# Reading a minibinder's interface with a GNAT acetyltransferase

The surface this binder covers combines short helices, loops rich in charged side chains, and strands bearing polar and aromatic groups. It belongs to an acetyltransferase (GNAT) domain-containing protein from Bacteroidota.

Target sequence: MSLTIQQVPLEIIWQVRQEVMYPEHTIEQVKLEDDALGRHLGLFAAGELRSVISLFQQGDSLQFRKFATLLPHQGKGFGKHLLQEVFAQAKADGLATIWCNARTAAAPLYQQFGMVPIGETWQQHGHQFVKMQVTL

The binder has 64 residues, forming two helices and an acidic tail.

Starting sequence: NEIEKKLKKVFERFEEIGIRLIEKYIKEGMSKEESEEIIEDFISTFFRKIRAVLLGEEDDDYDV

Structure prediction before any mutation:
Amino acid sequence: MSLTIQQVPLEIIWQVRQEVMYPEHTIEQVKLEDDALGRHLGLFAAGELRSVISLFQQGDSLQFRKFATLLPHQGKGFGKHLLQEVFAQAKADGLATIWCNARTAAAPLYQQFGMVPIGETWQQHGHQFVKMQVTL
Amino acid sequence: NEIEKKLKKVFERFEEIGIRLIEKYIKEGMSKEESEEIIEDFISTFFRKIRAVLLGEEDDDYDV
Repeated sequence: MSLTIQQVPLEIIWQVRQEVMYPEHTIEQVKLEDDALGRHLGLFAAGELRSVISLFQQGDSLQFRKFATLLPHQGKGFGKHLLQEVFAQAKADGLATIWCNARTAAAPLYQQFGMVPIGETWQQHGHQFVKMQVTL
Repeated sequence: NEIEKKLKKVFERFEEIGIRLIEKYIKEGMSKEESEEIIEDFISTFFRKIRAVLLGEEDDDYDV
């Protein structure tokens, strides 16, 4: 099966965020204030979109946000593959750190990539969060 | 006090993003249509964040 990673138009990114992460929000409510400054990638399998991620670089630091795999395709390793390529490219680009604000329930996945929790946890919208970071 | 701190953070974030958008789109030579969409999204997002702080609502959803 052919896997490719491509930039994805913001309109598609917003639809995926809404459908997968925020089904009760409007398209306007899923937009990030700095989306126009980001790189928005999708993993495609057999020409069909499976997973998306939004990347925001400042200096040598890369934040990823809104990492989501389309509902019918979850649990099949597509998200992990996309994140593997993000990490590989960040290393190739000589970046110093990768970080995210993670739900603690998702922390085991990010720990497989060497990310560690930084600082205190906090509660928001009924979920517990922690900043996770890795030095490359 | 806490609301004032949150508003200050929102304004600082808005200023940072605005400066970066200007730098990027001056360098890239944006079309009129592209500029209008980006500006509208930026303003609507800023308005939504200010509104949430003033109404005492929770901050942005966090990723992952």

None of these binders has been made or tested; structures and outcomes alike are computed. Each mutant is compared with the template, the best design so far, and every swap is in the binder.

## E16D+T45V+D60I

Tighter or looser binding after E16D+T45V+D60I?

Prediction: Tighter, and this mutant becomes the template. Tail residue D60 only grazes target H125, whereas I60 nestles against target Y22, H25 and V30. On helix 2, V45 extends threonine's contact with target E33 to K31 and L32. The added nonpolar packing plausibly outweighs position 16's lost hydrogen bond to target Q58.

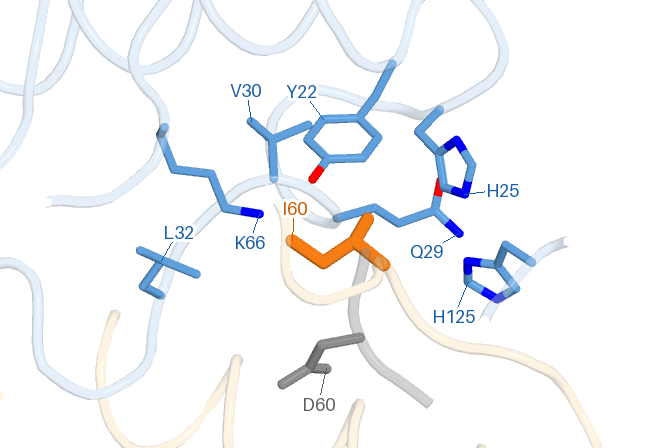
D60I overlaid near target Y22, H25 and V30, with the old side chain gray, the new orange and target residues blue. These views use one predicted model apiece and draw its polar contacts as dashes; some don't hold up in repeat predictions, and the text doesn't count them.

## R13K+K24L+D61N

Does R13K+K24L+D61N improve binding?

Prediction: No, it is a large regression. In the template, R13 pairs with target E33 and D34, K24 hydrogen-bonds to the backbone of target A36, and D61 to target Y22. The mutant cannot be placed reliably, so its contacts offer no explanation.

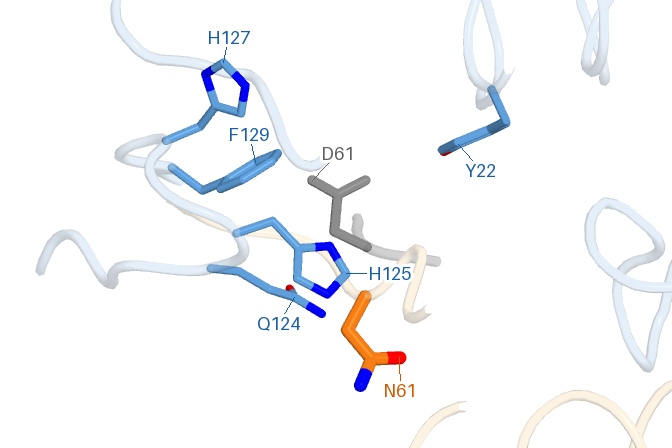
D61N laid onto the template's pose, near target Y22, Q124 and H125.

## R13H+D41T+E58Q

If R13H+D41T+E58Q were made, would binding suffer?

Prediction: Yes, it would. H13 hydrogen-bonds to target E33 but lacks arginine's salt bridges to E33 and D34, while T41 loses aspartate's bridge to target K31. Removing complementary charges from both helices is a likely cost.

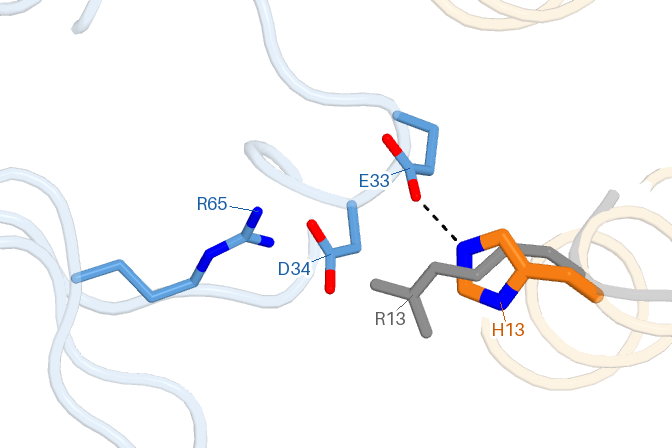
R13H beside target E33, D34 and R65.

## R48N+Y62S+V64L

Should we expect R48N+Y62S+V64L to leave binding intact, or change it?

Prediction: Change it, for the worse. R48, on helix 2, hydrogen-bonds to the target backbone at E28, Q29 and K31, which asparagine seems too short to reach. The tail swaps also give up packing around target N101, so the blame may be shared.

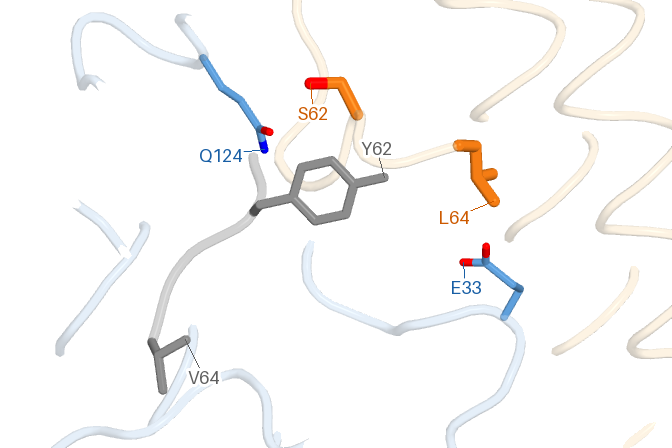
V64L and Y62S with target E33 and Q124.

## D61T+V64Y

With D61T+V64Y, does the binder become less sticky?

Prediction: No, about equally sticky, and the template stays. T61 trades hydrogen bonds to target Y22 and K66 for packing against V30 and L32. Y64 leaves valine's site near target F64 and Y110 for W122. Gains and losses may cancel.

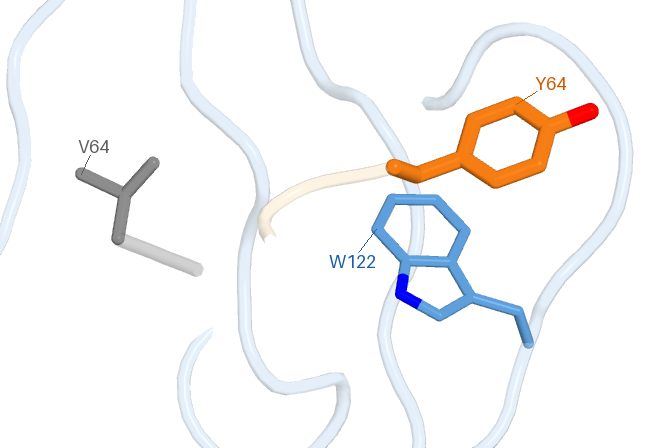
V64Y with target W122.

## V45Y+I60L+D63L

Tighter or looser after V45Y+I60L+D63L?

Prediction: Much looser. L63 cannot supply aspartate's salt bridge to target K66 or its hydrogen bond to Y22. Y45 loses target K31, and L60 exchanges target H25 and V30 for Q29, suggesting that shape matters even between similarly greasy side chains.

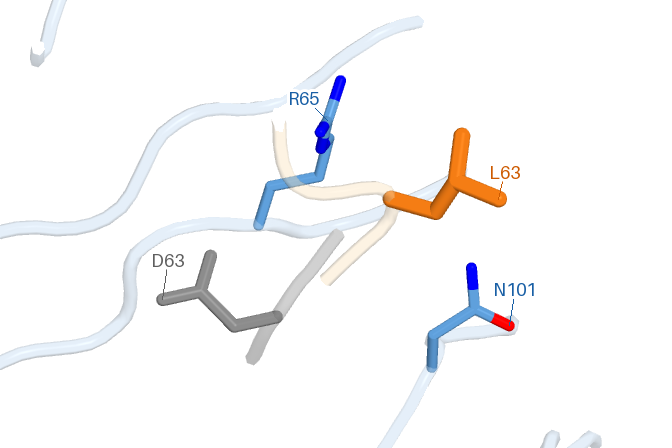
D63L with target R65 and N101.

## R48H+I60W

Is R48H+I60W an improvement?

Prediction: No, a regression. H48 loses arginine's hydrogen bonds to the target backbone. W60 rests on target Q29, perhaps because it is too bulky for isoleucine's niche among target Y22, H25 and V30.

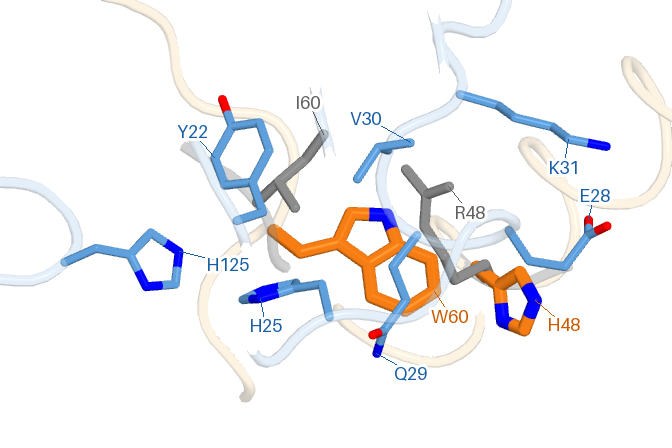
I60W and R48H with target Y22, H25, E28 and Q29.

## R13L+I17T+D61S

Would binding suffer under R13L+I17T+D61S?

Prediction: Yes, it would. T17 keeps isoleucine's partners, but L13 cannot form salt bridges with target E33 and D34. S61 abandons target Y22 and its other partners for a backbone hydrogen bond to target R65. Either loss could contribute.

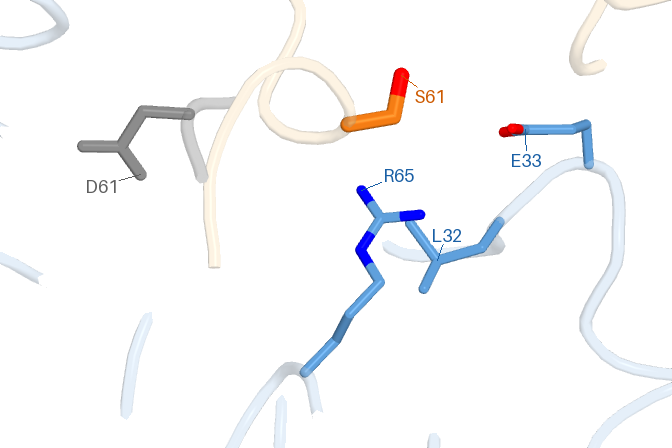
D61S with target L32, E33 and R65.

## Y62D+D63N

Does Y62D+D63N leave binding intact, or change it?

Prediction: It changes for the better, and both swaps enter the template. D62 trades tyrosine's packing for a salt bridge to target R65, despite lying near acidic E33. N63 lies against target N101 and F129, while binder D61 takes over the bridge to target K66. The tail's charges may now be better placed.

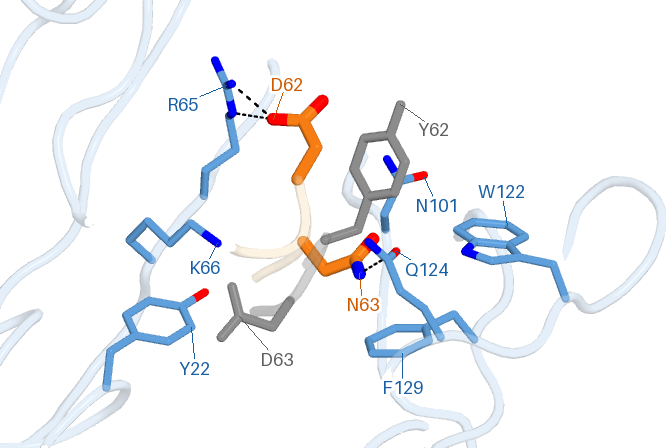
D63N and Y62D with target R65, K66, N101 and F129.

## F42R+K49Y+N63W

Is the binder less sticky with F42R+K49Y+N63W?

Prediction: Yes, less sticky. Y49 gains packing against target E33, but W63 finds no lasting partner where asparagine meets target K66, N101 and F129. The large ring may unsettle the tail. Binder R13 also loses its bridge to target D34.

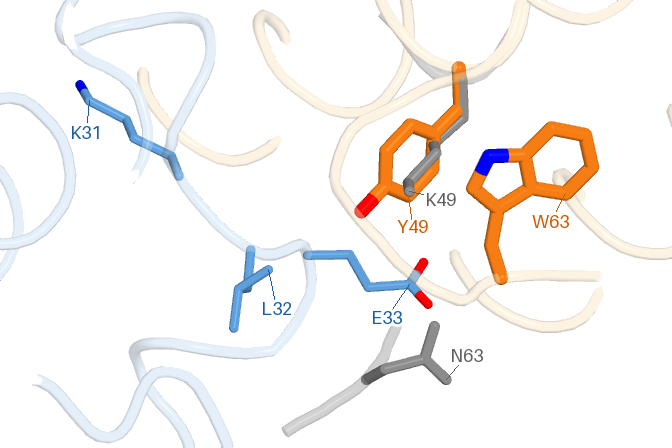
N63W and K49Y with target K31, L32 and E33.

## F14Y+D41E+I60D

Tighter or looser with F14Y+D41E+I60D?

Prediction: Far looser. E41 preserves the bridge to target K31, but Y14 loses touch with target E33. D60 gives up the packing against target Y22, H25 and V30, a patch that probably suits a hydrocarbon better than a charge.

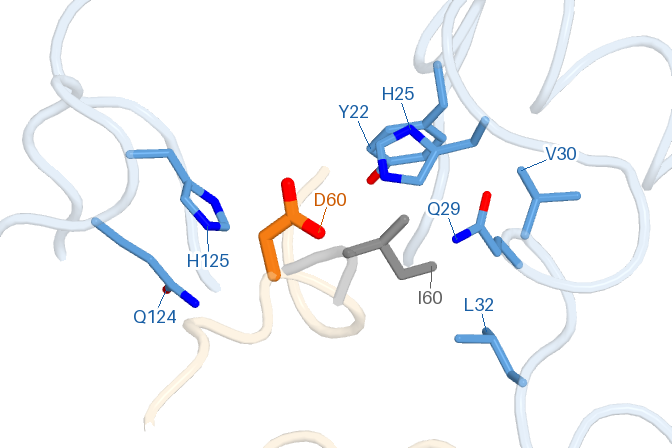
I60D with target Y22, H25, V30 and H125.

## F14I+D16E+D61E

Does F14I+D16E+D61E make a better binder?

Prediction: No, a worse one. E16 regains the hydrogen bond to target Q58. That apparently cannot offset I14 losing target E33 and the longer E61 losing both the hydrogen bond to target Y22 and the salt bridge to K66.

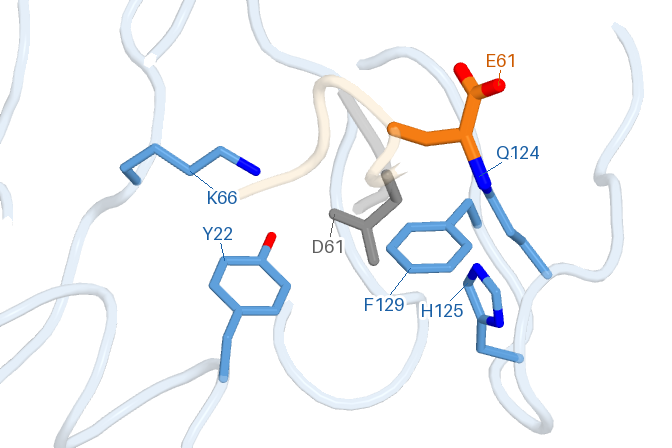
D61E with target Y22, K66 and Q124.

## R20L+K49E+N63D

If R20L+K49E+N63D were made, would binding suffer?

Prediction: Yes, badly. L20 still rests on target L37, but E49 puts a negative charge beside target E33, where repulsion is likely. D63 gains a salt bridge to target K66 while losing packing against N101 and F129.

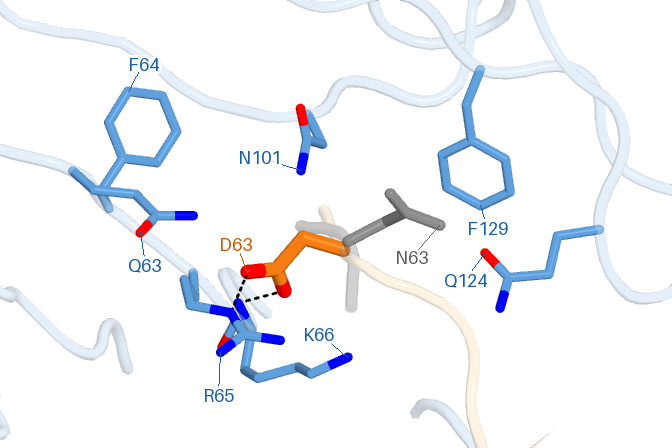
N63D with target K66, N101 and F129.

## E12K+F14S+E37K

Should we expect E12K+F14S+E37K to preserve binding, or change it?

Prediction: Change it, for the better; all three swaps carry forward. On helix 1, S14 replaces phenylalanine's packing against target E33 with a hydrogen bond, a natural match for a carboxylate. The salt bridge to E33 passes from binder R13 to K49. Neither new lysine makes firm contact, though both may help by making the binder less negative.

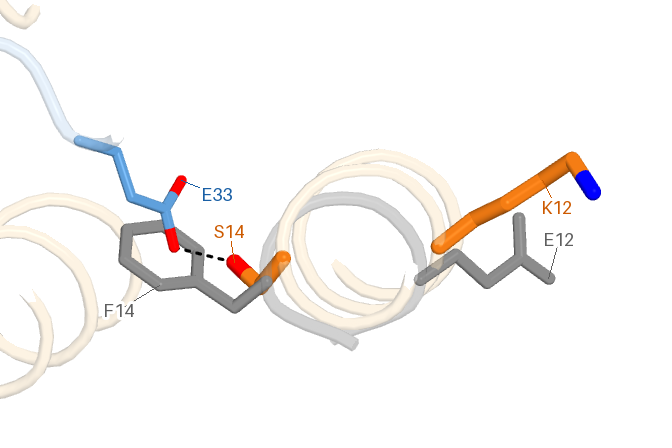
F14S and E12K with target E33.

## L21T+F46Y+E58H

Does L21T+F46Y+E58H make the binder less sticky?

Prediction: Yes, less sticky. The smaller T21 only brushes target L37, against which leucine sits snugly. H58 stays beside target H125 but loses glutamate's hydrogen bonds to it. Both are likelier causes than position 46, which remains marginal.

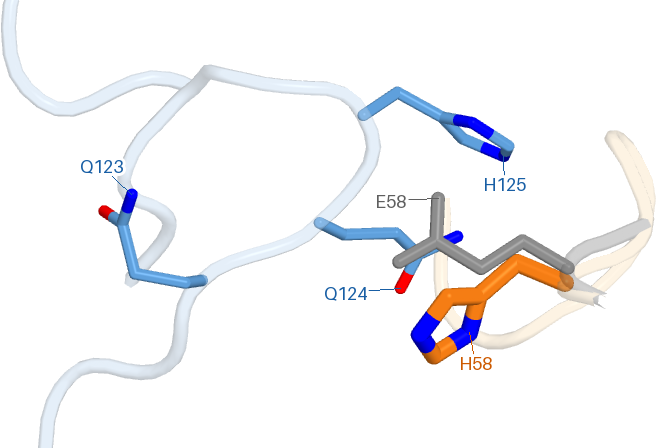
E58H with target Q123, Q124 and H125.

## F42H+N63D

Tighter or looser after F42H+N63D?

Prediction: Neither, really, so the template stands. H42, on helix 2, adds a hydrogen bond to target E33, while D63 loses a backbone hydrogen bond to target N101. The effects may offset each other.

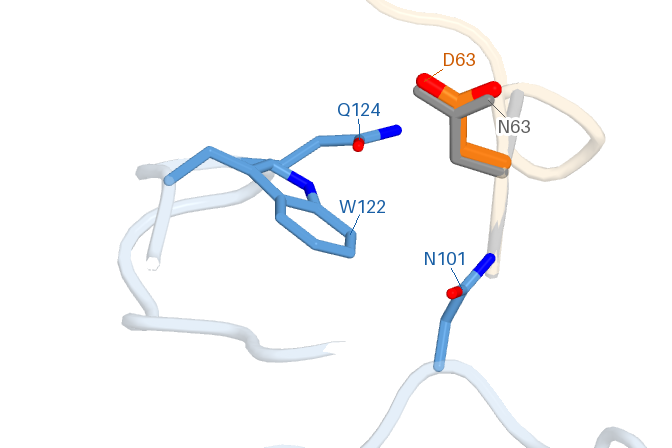
N63D with target N101, W122 and Q124.

## I17V+F42E+D61E

Does I17V+F42E+D61E improve binding?

Prediction: No, it is a steep regression. V17 keeps the same partners, but E42 replaces a ring lying against target E33 with an acid that scarcely meets it. E61 loses aspartate's bridge to target R65, and neighboring tail hydrogen bonds disappear, suggesting a dislodged tail.

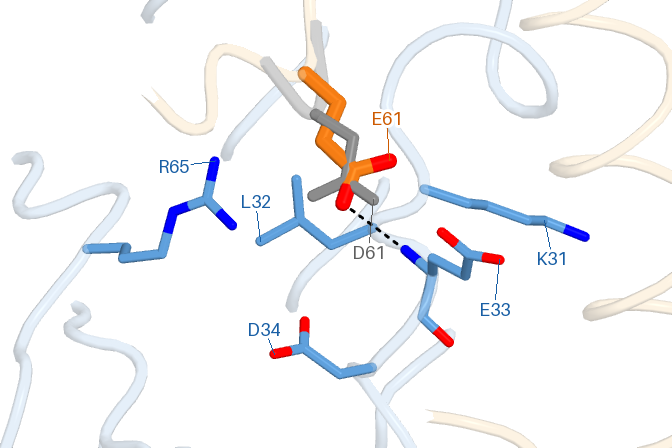
D61E with target L32, E33, D34 and R65.

## K5E+Y25A+F42H

Would binding suffer with K5E+Y25A+F42H?

Prediction: No, it would actually improve, making this the template. H42 again keeps ring packing against target E33 and adds a hydrogen bond. Positions 5 and 25 have no stable target contact before or after, so histidine offers the most visible explanation, although its effect is not isolated.

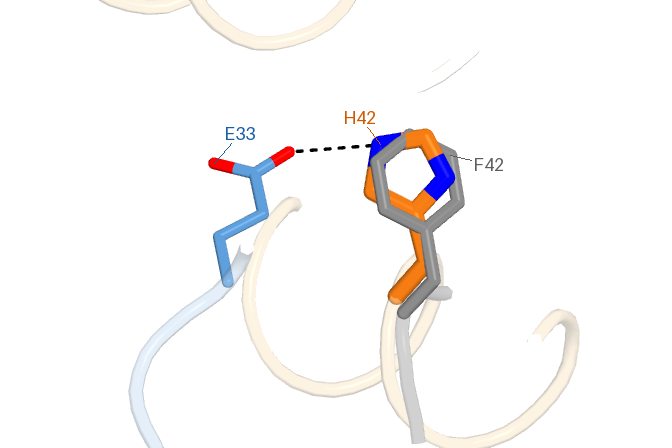
F42H with target E33.

## R20K+V45E+R48W

Should R20K+V45E+R48W leave binding intact, or change it?

Prediction: Change it, much for the worse. No dependable bound arrangement emerges, leaving only the template's contacts as clues. E45 would bring an acid beside target E33, and W48 probably cannot reproduce arginine's hydrogen bonds to the target backbone.

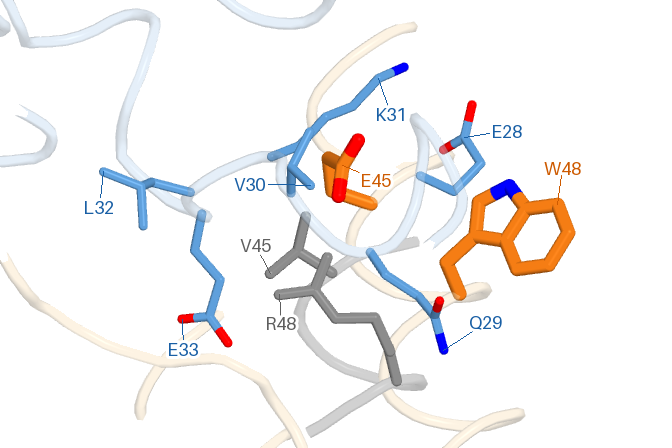
V45E and R48W with target E28 through E33.

## What this target wants

The best design is the template left by K5E+Y25A+F42H. It carries K5E+E12K+F14S+E16D+Y25A+E37K+F42H+T45V+D60I+Y62D+D63N and is predicted to bind far better than the start, through a confidently modelled interface.

Final sequence: NEIEEKLKKVFKRSEDIGIRLIEKAIKEGMSKEESEKIIEDHISVFFRKIRAVLLGEEDIDDNV

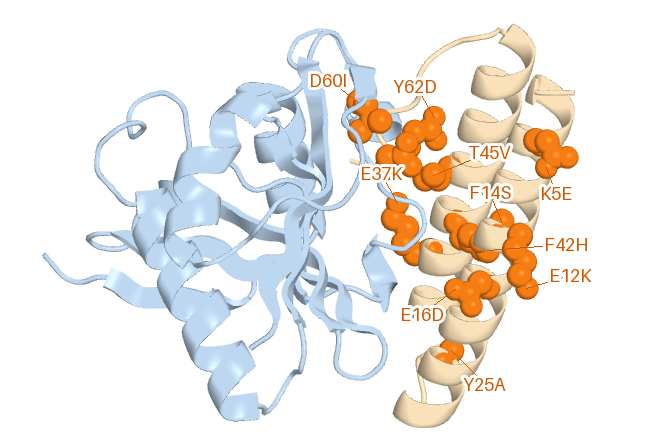
The final complex, with the target pale blue, the binder pale orange and changed side chains as orange spheres.

Because swaps always arrive in groups, lessons about single positions are inferences. On the helices, the predictions favor surrounding target E33 and D34 with positive charges (binder R13 and K49) and hydrogen-bond donors (S14 and H42). They favor aliphatic packing from binder I17, L21 and V45, an acid at 41 facing target K31, and arginine at 48 to reach the target backbone.

In the tail, they favor glutamate at 58 for target H125, isoleucine at 60 for target Y22, H25 and V30, a short acid at 61 near target R65, and asparagine at 63 beside target N101. They argue against acids at binder positions 42, 45 and 49 near target E33, bulky rings at 60 or 63, and giving up the arginines at 13 and 48.